# A nanobody against Sm-like protein LSM5

The target is the eukaryotic Sm-like protein LSM5.

Target sequence: MANNPSQLLPSELIDRCIGSKIWVIMKGDKELVGILKGFDVYVNMVLEDVTEYEITAEGRRVTKLDQILLNGNNIAILVPGGSPEDGE

Starting nanobody: QVQLQESGGGLVQAGGSLRLSCTVSGRTVSDNSLGWFRQAAGKGREFVAAMDGSGGRIYHTDSVKGRFTISKDSAKNTMYLQMNSLKPEDTAVYYCAHLFQPDDNNPFLIVVNWGQGTQVTVSS

Computed backbone of the complex, before any changes:
């Protein structure tokens, strides 16, 4: 329970992404790709050079952001590395 | 590390159905959280659907909701993606992904391993 060996592996995986791209799939069909600068124990994250993909009634909206603080509670799936669509 | 083997891909007519399988091996004491992603030629990878280890949480991207169903057979260590009402835009290589849940209090999942992929081609 408290000292689960698998907790070391997930933290190590996220640490390896610091300075690299991470793809974040959010609850509610919003996705982000950005450079991970840091995170805390709740996996609140600072991302840079962020591309945000949002599904709207009008279609997919793509927004560029310089730097954001991402709330860990809104994350559904983390994907180390990779960008879903470079250039579109 | 777990190893993932996809199967069931192939050529199918638009409107048809196909069932993909992802069999898990090499696991020791496993959380069987698994997901499906896909990648069309010349495009980035796209999330399709995922299921946590208990099968209680299921995620789908909106474009496949109502058409694709994710399920698993724990006795066979196999996850399935049932794909109905297939469209040409569903054509892609489909990848199984092993997902890890780091903490019961933070129910997000982390992709830790990928399968080799299985091609699905939907002709009009």
């Amino acid at each position: 329970m408290a000292n689960n060996p698998s907790q070391l592996l997930p933290s190590e995986l996220i640490d390896r992404c610091i300075g690299s791209k991470i793809w974040v799939i959010m609850k509610g069909d919003k996705e982000l790709v950005g450079i991970l600068k840091g995170f805390d124990v709740y996996v609140n994250m600072v991302l840079e050079d962020v591309t945000e993909y949002e599904i709207t009634a009008e279609g997919r909206r793509v927004t560029k952001l310089d730097q954001i603080l991402l709330n860990g509670n809104n994350i559904a799936i983390l994907v180390p590395g990779g960008s879903p669509e470079d250039g579109e | 590390q777990v190893q993932l083997q996809e199967s069931g891909g192939g050529l199918v007519q638009a409107g048809g159905s196909l069932r993909l399988s992802c069999t898990v091996s090499g696991r020791t004491v496993s959380d069987n959280s698994l997901g499906w992603f896909r990648q069309a030629a010349g495009k980035g990878r796209e999330f399709v659907a995922a299921m946590d280890g208990s099968g209680g949480r299921i995620y789908h991207t909106d474009s496949v909701k109502g058409r694709f169903t994710i399920s698993k057979d724990s006795a066979k260590n196999t996850m399935y993606l049932q794909m109905n009402s297939l469209k040409p835009e569903d054509t892609a290589v489909y990848y199984c992904a092993h997902l890890f849940q780091p903490d019961d209090n933070n129910p997000f999942l982390i992709v830790v391993n990928w399968g080799q992929g299985t091609q699905v081609t939907v002709s009009s």

All structures and binding effects here are computed rather than measured, and they may be mistaken.

## The CDR loops

With L34M/P102Q (numbered sequentially along the chain), predicted binding improves. Binder position 34, in CDR1, makes no steady target contact with either side chain. In CDR3, P102 rests against the target's helical P10, which Q102 only grazes. The contacts do not explain the gain, and neither swap can be credited alone. This variant becomes the parent, the design on which further swaps are made.

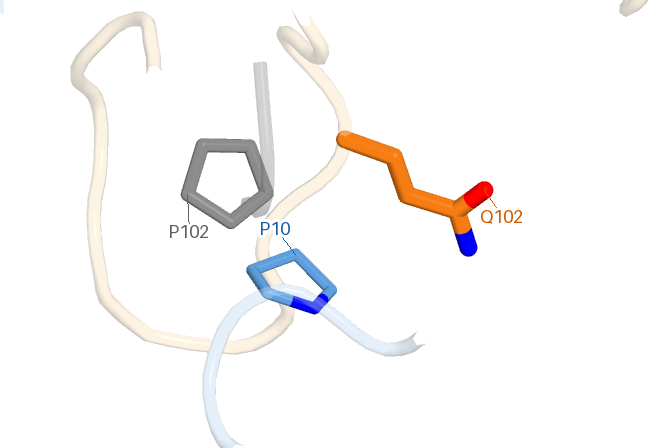
P102Q beside the target's P10, with the old side chain in gray, the new one in orange and target residues in blue. Throughout, dashed lines are the polar contacts of just the one model drawn; the description keeps to bonds found in a majority of the models.

Following R57H/Y59M in CDR2, modelled binding is about the same. Position 57 stays clear of the target, while position 59 trades tyrosine's packing on the target's A76 for methionine's on I77. One hydrophobic contact may simply replace another. The parent stays.

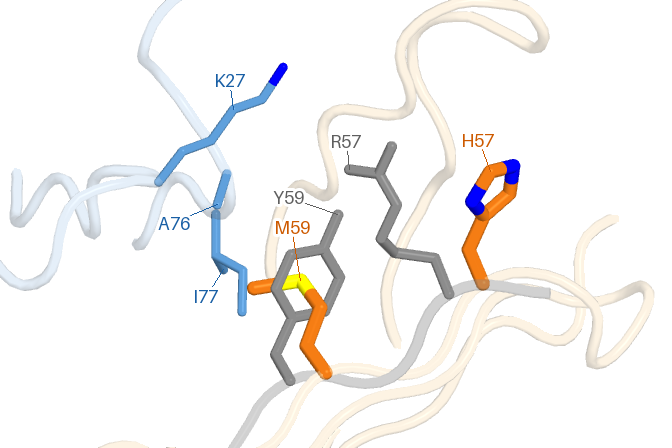
Y59M and R57H, with the target's K27, A76 and I77.

## The CDR3 strand and its surroundings

For L109Y, the predicted verdict is an equivalent binder. The backbone of binder L109 hydrogen-bonds to that of the target's A76 and L78, pairing CDR3 with a target strand. Tyrosine keeps these bonds and adds packing on the target's I77. There seems to be room for a ring but little reward, and the swap is not kept.

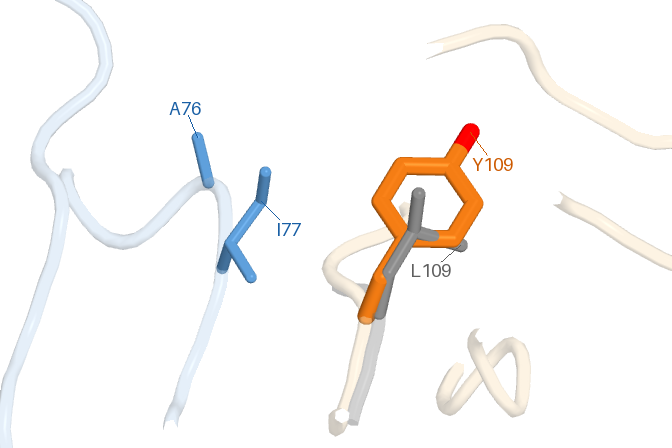
L109Y beside the target's A76 and I77.

All told, the L109I variant is predicted to bind far more weakly. The backbone bonds to the target's A76 and L78 persist, so the contacts offer no clear cause. Isoleucine branches right next to the backbone, unlike leucine or tyrosine, and that shape may fit poorly here. The parent keeps L109.

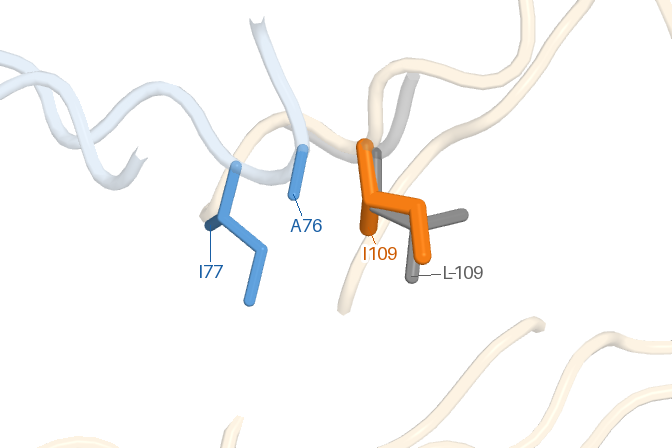
L109I beside the target's A76 and I77.

As for Y59K/V111A, computed binding is essentially unaffected. Binder position 59 gives up packing on the target's A76, and the lysine hydrogen-bonds to the backbone of target G28. In CDR3, alanine preserves both of valine's roles: a backbone bond to the target's L78 and packing on V79. Strand pairing uses main-chain atoms, which may be why a smaller side chain is tolerated. Neither swap is kept.

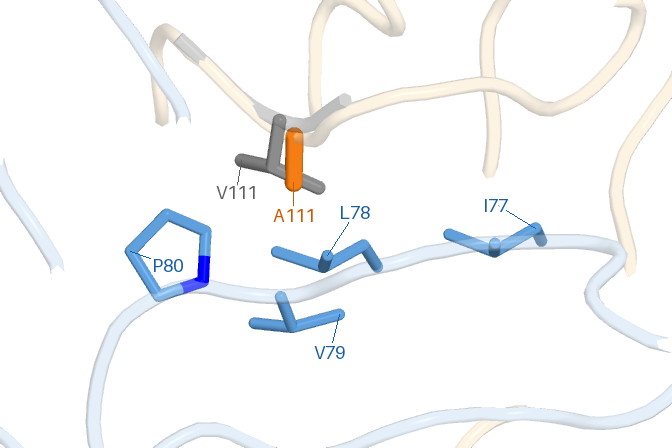
V111A against the target's I77, L78, V79 and P80.

Following P107A/I110R, predicted binding falls sharply, and the complex can no longer be modelled with confidence. In the parent, P107 has no steady target contact, but I110 nestles among the target's P10, L13, I14, L78 and P80. A charged arginine would plausibly be unwelcome in that hydrophobic patch, though losing proline's stiffness could also matter. The parent stands.

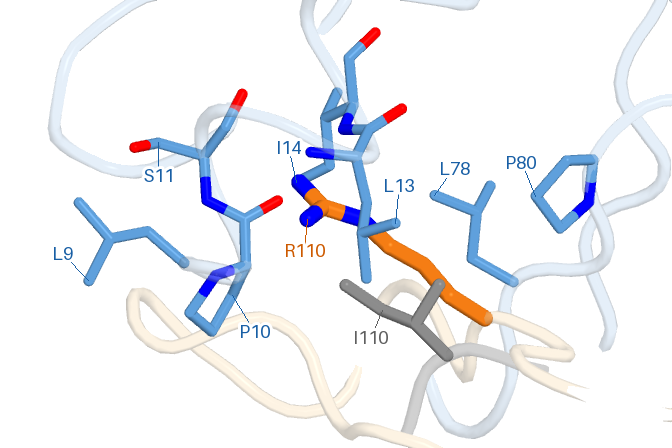
I110R laid onto the parent's pose, among the target's L9, P10, S11, L13, I14, L78 and P80.

The computed verdict on L99D/I110A is a severely impaired binder, with no reliable placement on the target. Binder L99 only brushes the target's I77, and aspartate would bring a charge near that nonpolar residue. Alanine at 110 would leave much of the hydrophobic patch unfilled. Both variants that replace I110 suggest a need for nonpolar bulk, although neither isolates it. The pair is dropped.

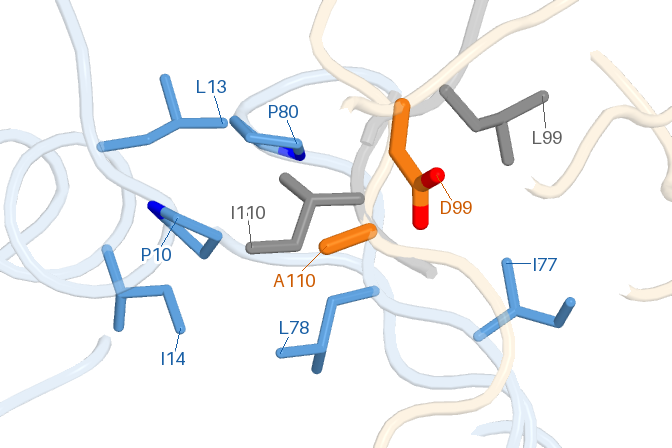
I110A and L99D, with the target's P10, L13, I14, I77, L78 and P80.

Overall, the L109F variant is expected to bind much as the parent does. Like tyrosine, phenylalanine retains the backbone bonds and packs on the target's I77. Elsewhere some contacts form and others lapse, including binder Y59 on target A76. An aromatic ring appears acceptable with or without a hydroxyl, but L109 remains.

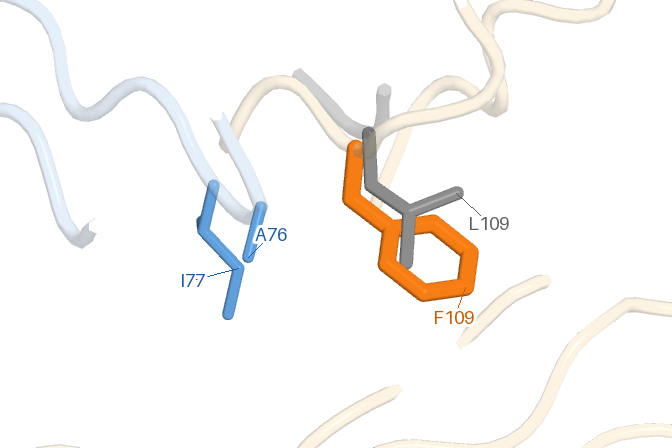
L109F beside the target's A76 and I77.

## The middle of CDR3

With D103M/F108L, predicted binding hardly changes. Position 103 stays off the target. Binder F108 lies against the target's I14, V43, I75, A76 and L78, and the smaller leucine holds on to V43, I75 and L78. Meanwhile binder N105 meets the target's Y42, and binder N106 hydrogen-bonds to the backbone of target G72, perhaps making up the difference. The parent is unchanged.

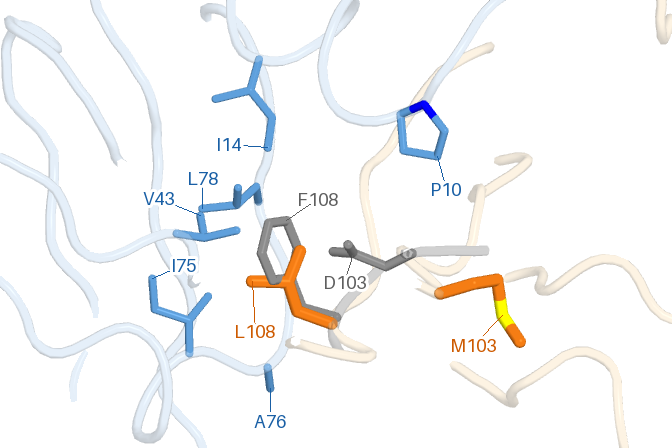
F108L and D103M, with the target's P10, I14, V43, I75, A76 and L78.

Following N106P, modelled binding is enhanced. Asparagine makes only glancing contact with the target's Y42 and V43, whereas proline packs on both and on G72 and N73. Its compact, nonpolar ring probably suits this surface, and its restricted backbone may steady the loop. The gain comes even though binder F108 loses target A76 and binder I110 loses target I14. This variant is the new parent.

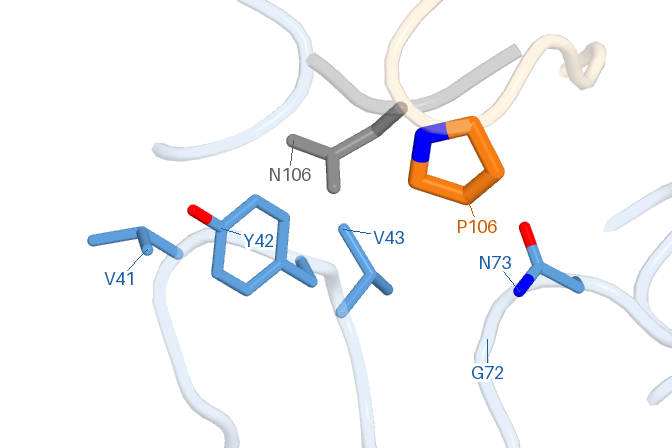
N106P against the target's V41, Y42, V43, G72 and N73.

For P106M/N113R, the predicted verdict is a weaker binder. Methionine loses all of proline's packing on the target's Y42, V43, G72 and N73, while binder position 113 has no steady contact before or after. Arginine may contribute to the loss, but the result fits the idea that proline's shape matters more than hydrophobicity alone. P106 stays.

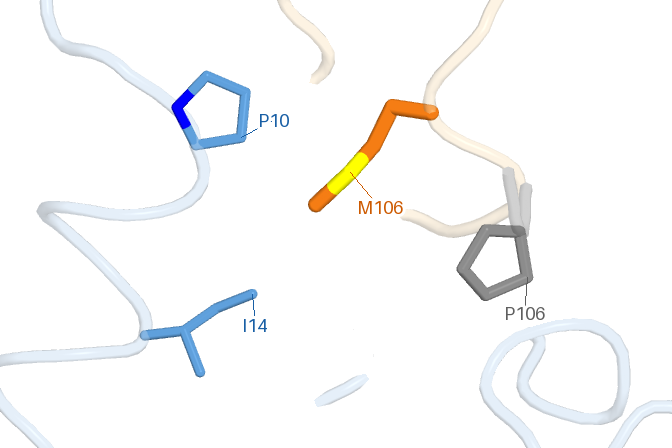
P106M with the parent laid onto the variant's pose, showing the target's P10 and I14.

## Around the target's N-terminal helices and strand

On balance, the D52N/F100G variant is predicted to bind more strongly. CDR2 position 52 makes no steady contact either way, and glycine removes binder F100's packing on the target's L13. New contacts appear elsewhere: binder R27 hydrogen-bonds to the backbone of target S6, binder H98 packs on S6, and binder I110 packs on target P10. Losing the ring may let the target's N-terminal stretch settle closer, though the charge removed at 52 could also help. Both swaps pass into the parent.

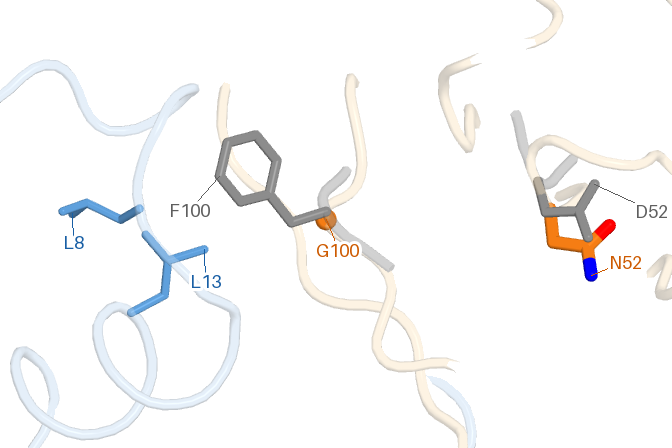
F100G and D52N, with the target's L8 and L13.

In the case of N105I/V111W, predicted binding suffers greatly, and no dependable docking emerges. Binder N105 only skims the target's V41 and Y42, while V111 bonds to the backbone of target L78 and packs on V79. Alanine was tolerated at 111, so tryptophan may be too large for the paired strands, although an effect of I105 cannot be excluded. Both swaps are discarded.

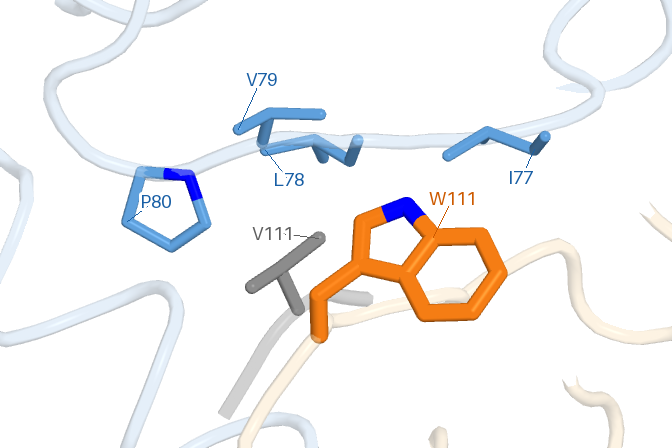
V111W against the target's I77, L78, V79 and P80.

Following S33N in CDR1, computed binding is reduced. Neither side chain makes steady contact with the target, yet binder R27 and H98 both lose their hold on target S6, and binder F108 leaves target P10. New packing on the target's Y42 and A76 does not appear to compensate. The effect is presumably indirect, perhaps through loop shape. The parent keeps S33.

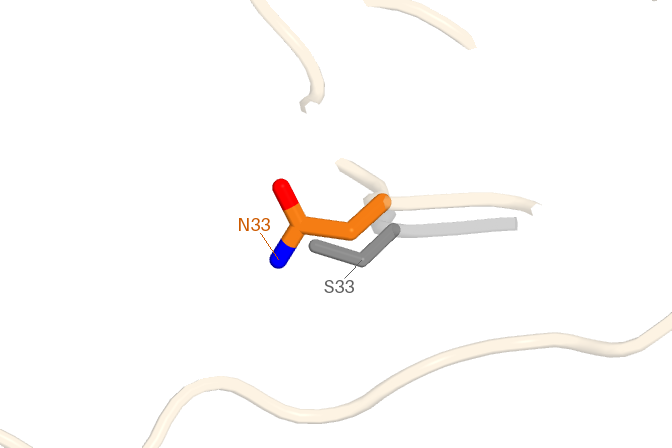
S33N, with no target residue close enough to be drawn.

On the current parent, L109I again earns a predicted verdict of a badly impaired binder. Here leucine packs on the target's I77, and isoleucine loses that contact while keeping the backbone bonds. The pose shifts: framework residue F37 moves from the target's W23 and I25 to I77, and binder R27 releases target S6. A large loss in both backgrounds supports the inference that branching next to the backbone is unsuitable. L109 is retained.

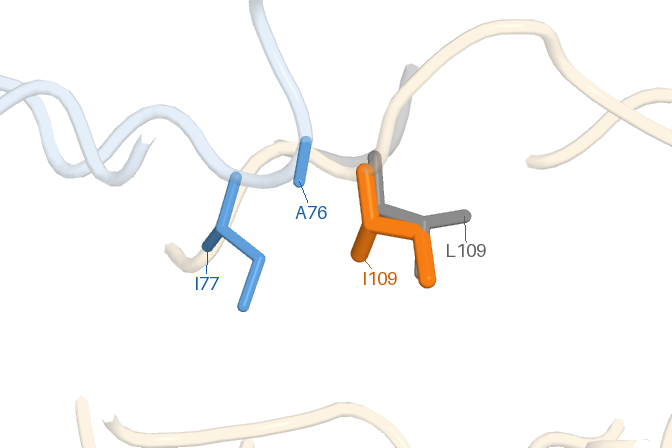
L109I in the current parent, beside the target's A76 and I77.

All told, the Q102M/F108Y variant is expected to bind far more weakly. Methionine loses glutamine's packing on the target's P10. Tyrosine keeps phenylalanine's contacts and adds target A76, but brings a hydroxyl to a largely nonpolar site. Either swap could cause the accompanying shift in pose, in which binder F37 again leaves target W23 and I25, and binder R27 loses target S6. The parent stands.

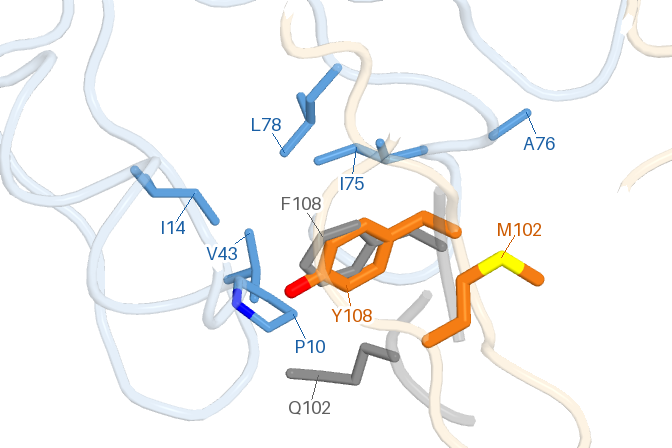
F108Y and Q102M, with the target's P10, I14, V43, I75, A76 and L78.

## The whole interface

The best design carries L34M/D52N/F100G/P102Q/N106P. It is predicted to bind far better than the starting nanobody, and its interface is modelled with confidence.

Final sequence: QVQLQESGGGLVQAGGSLRLSCTVSGRTVSDNSMGWFRQAAGKGREFVAAMNGSGGRIYHTDSVKGRFTISKDSAKNTMYLQMNSLKPEDTAVYYCAHLGQQDDNPPFLIVVNWGQGTQVTVSS

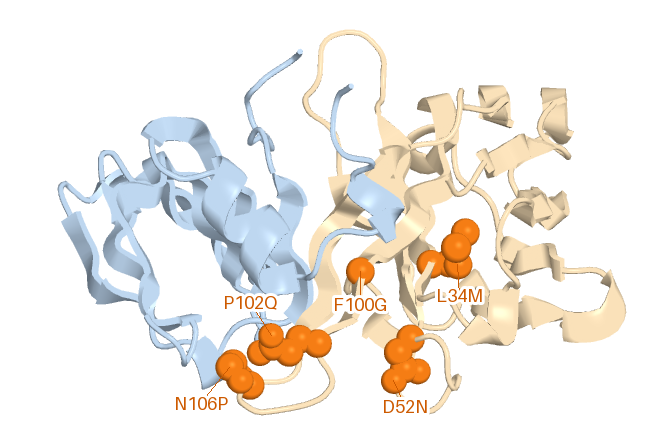
The final complex, with the target in pale blue, the binder in pale orange and the side chains that differ from the start as orange spheres.

The predictions favor a binder whose CDR3 pairs with the target's strand at A76 and L78, through the backbones of positions 109 and 111. Leucine, phenylalanine or tyrosine suits 109, and a small side chain such as valine or alanine appears to suit 111. Nonpolar bulk is favored on either side of 109: isoleucine at 110 for the target's P10, L13, L78 and P80, and phenylalanine, or possibly leucine, at 108 for the patch around target V43 and I75. The binder's framework residues F37, R45, F47 and W114 cover the target's W23, I25, I77 and V79.

At the edges, the predictions favor proline at binder position 106, against the target's Y42 and V43, and serine over asparagine at 33. Glutamine at 102 and glycine at 100 also belong to the favored design, though each arrived with a partner swap.

The clearest thing to avoid is isoleucine at 109. With less certainty, since they were tried in pairs, the predictions also disfavor arginine or alanine at 110, tryptophan at 111, methionine at 106 and the Q102M/F108Y combination.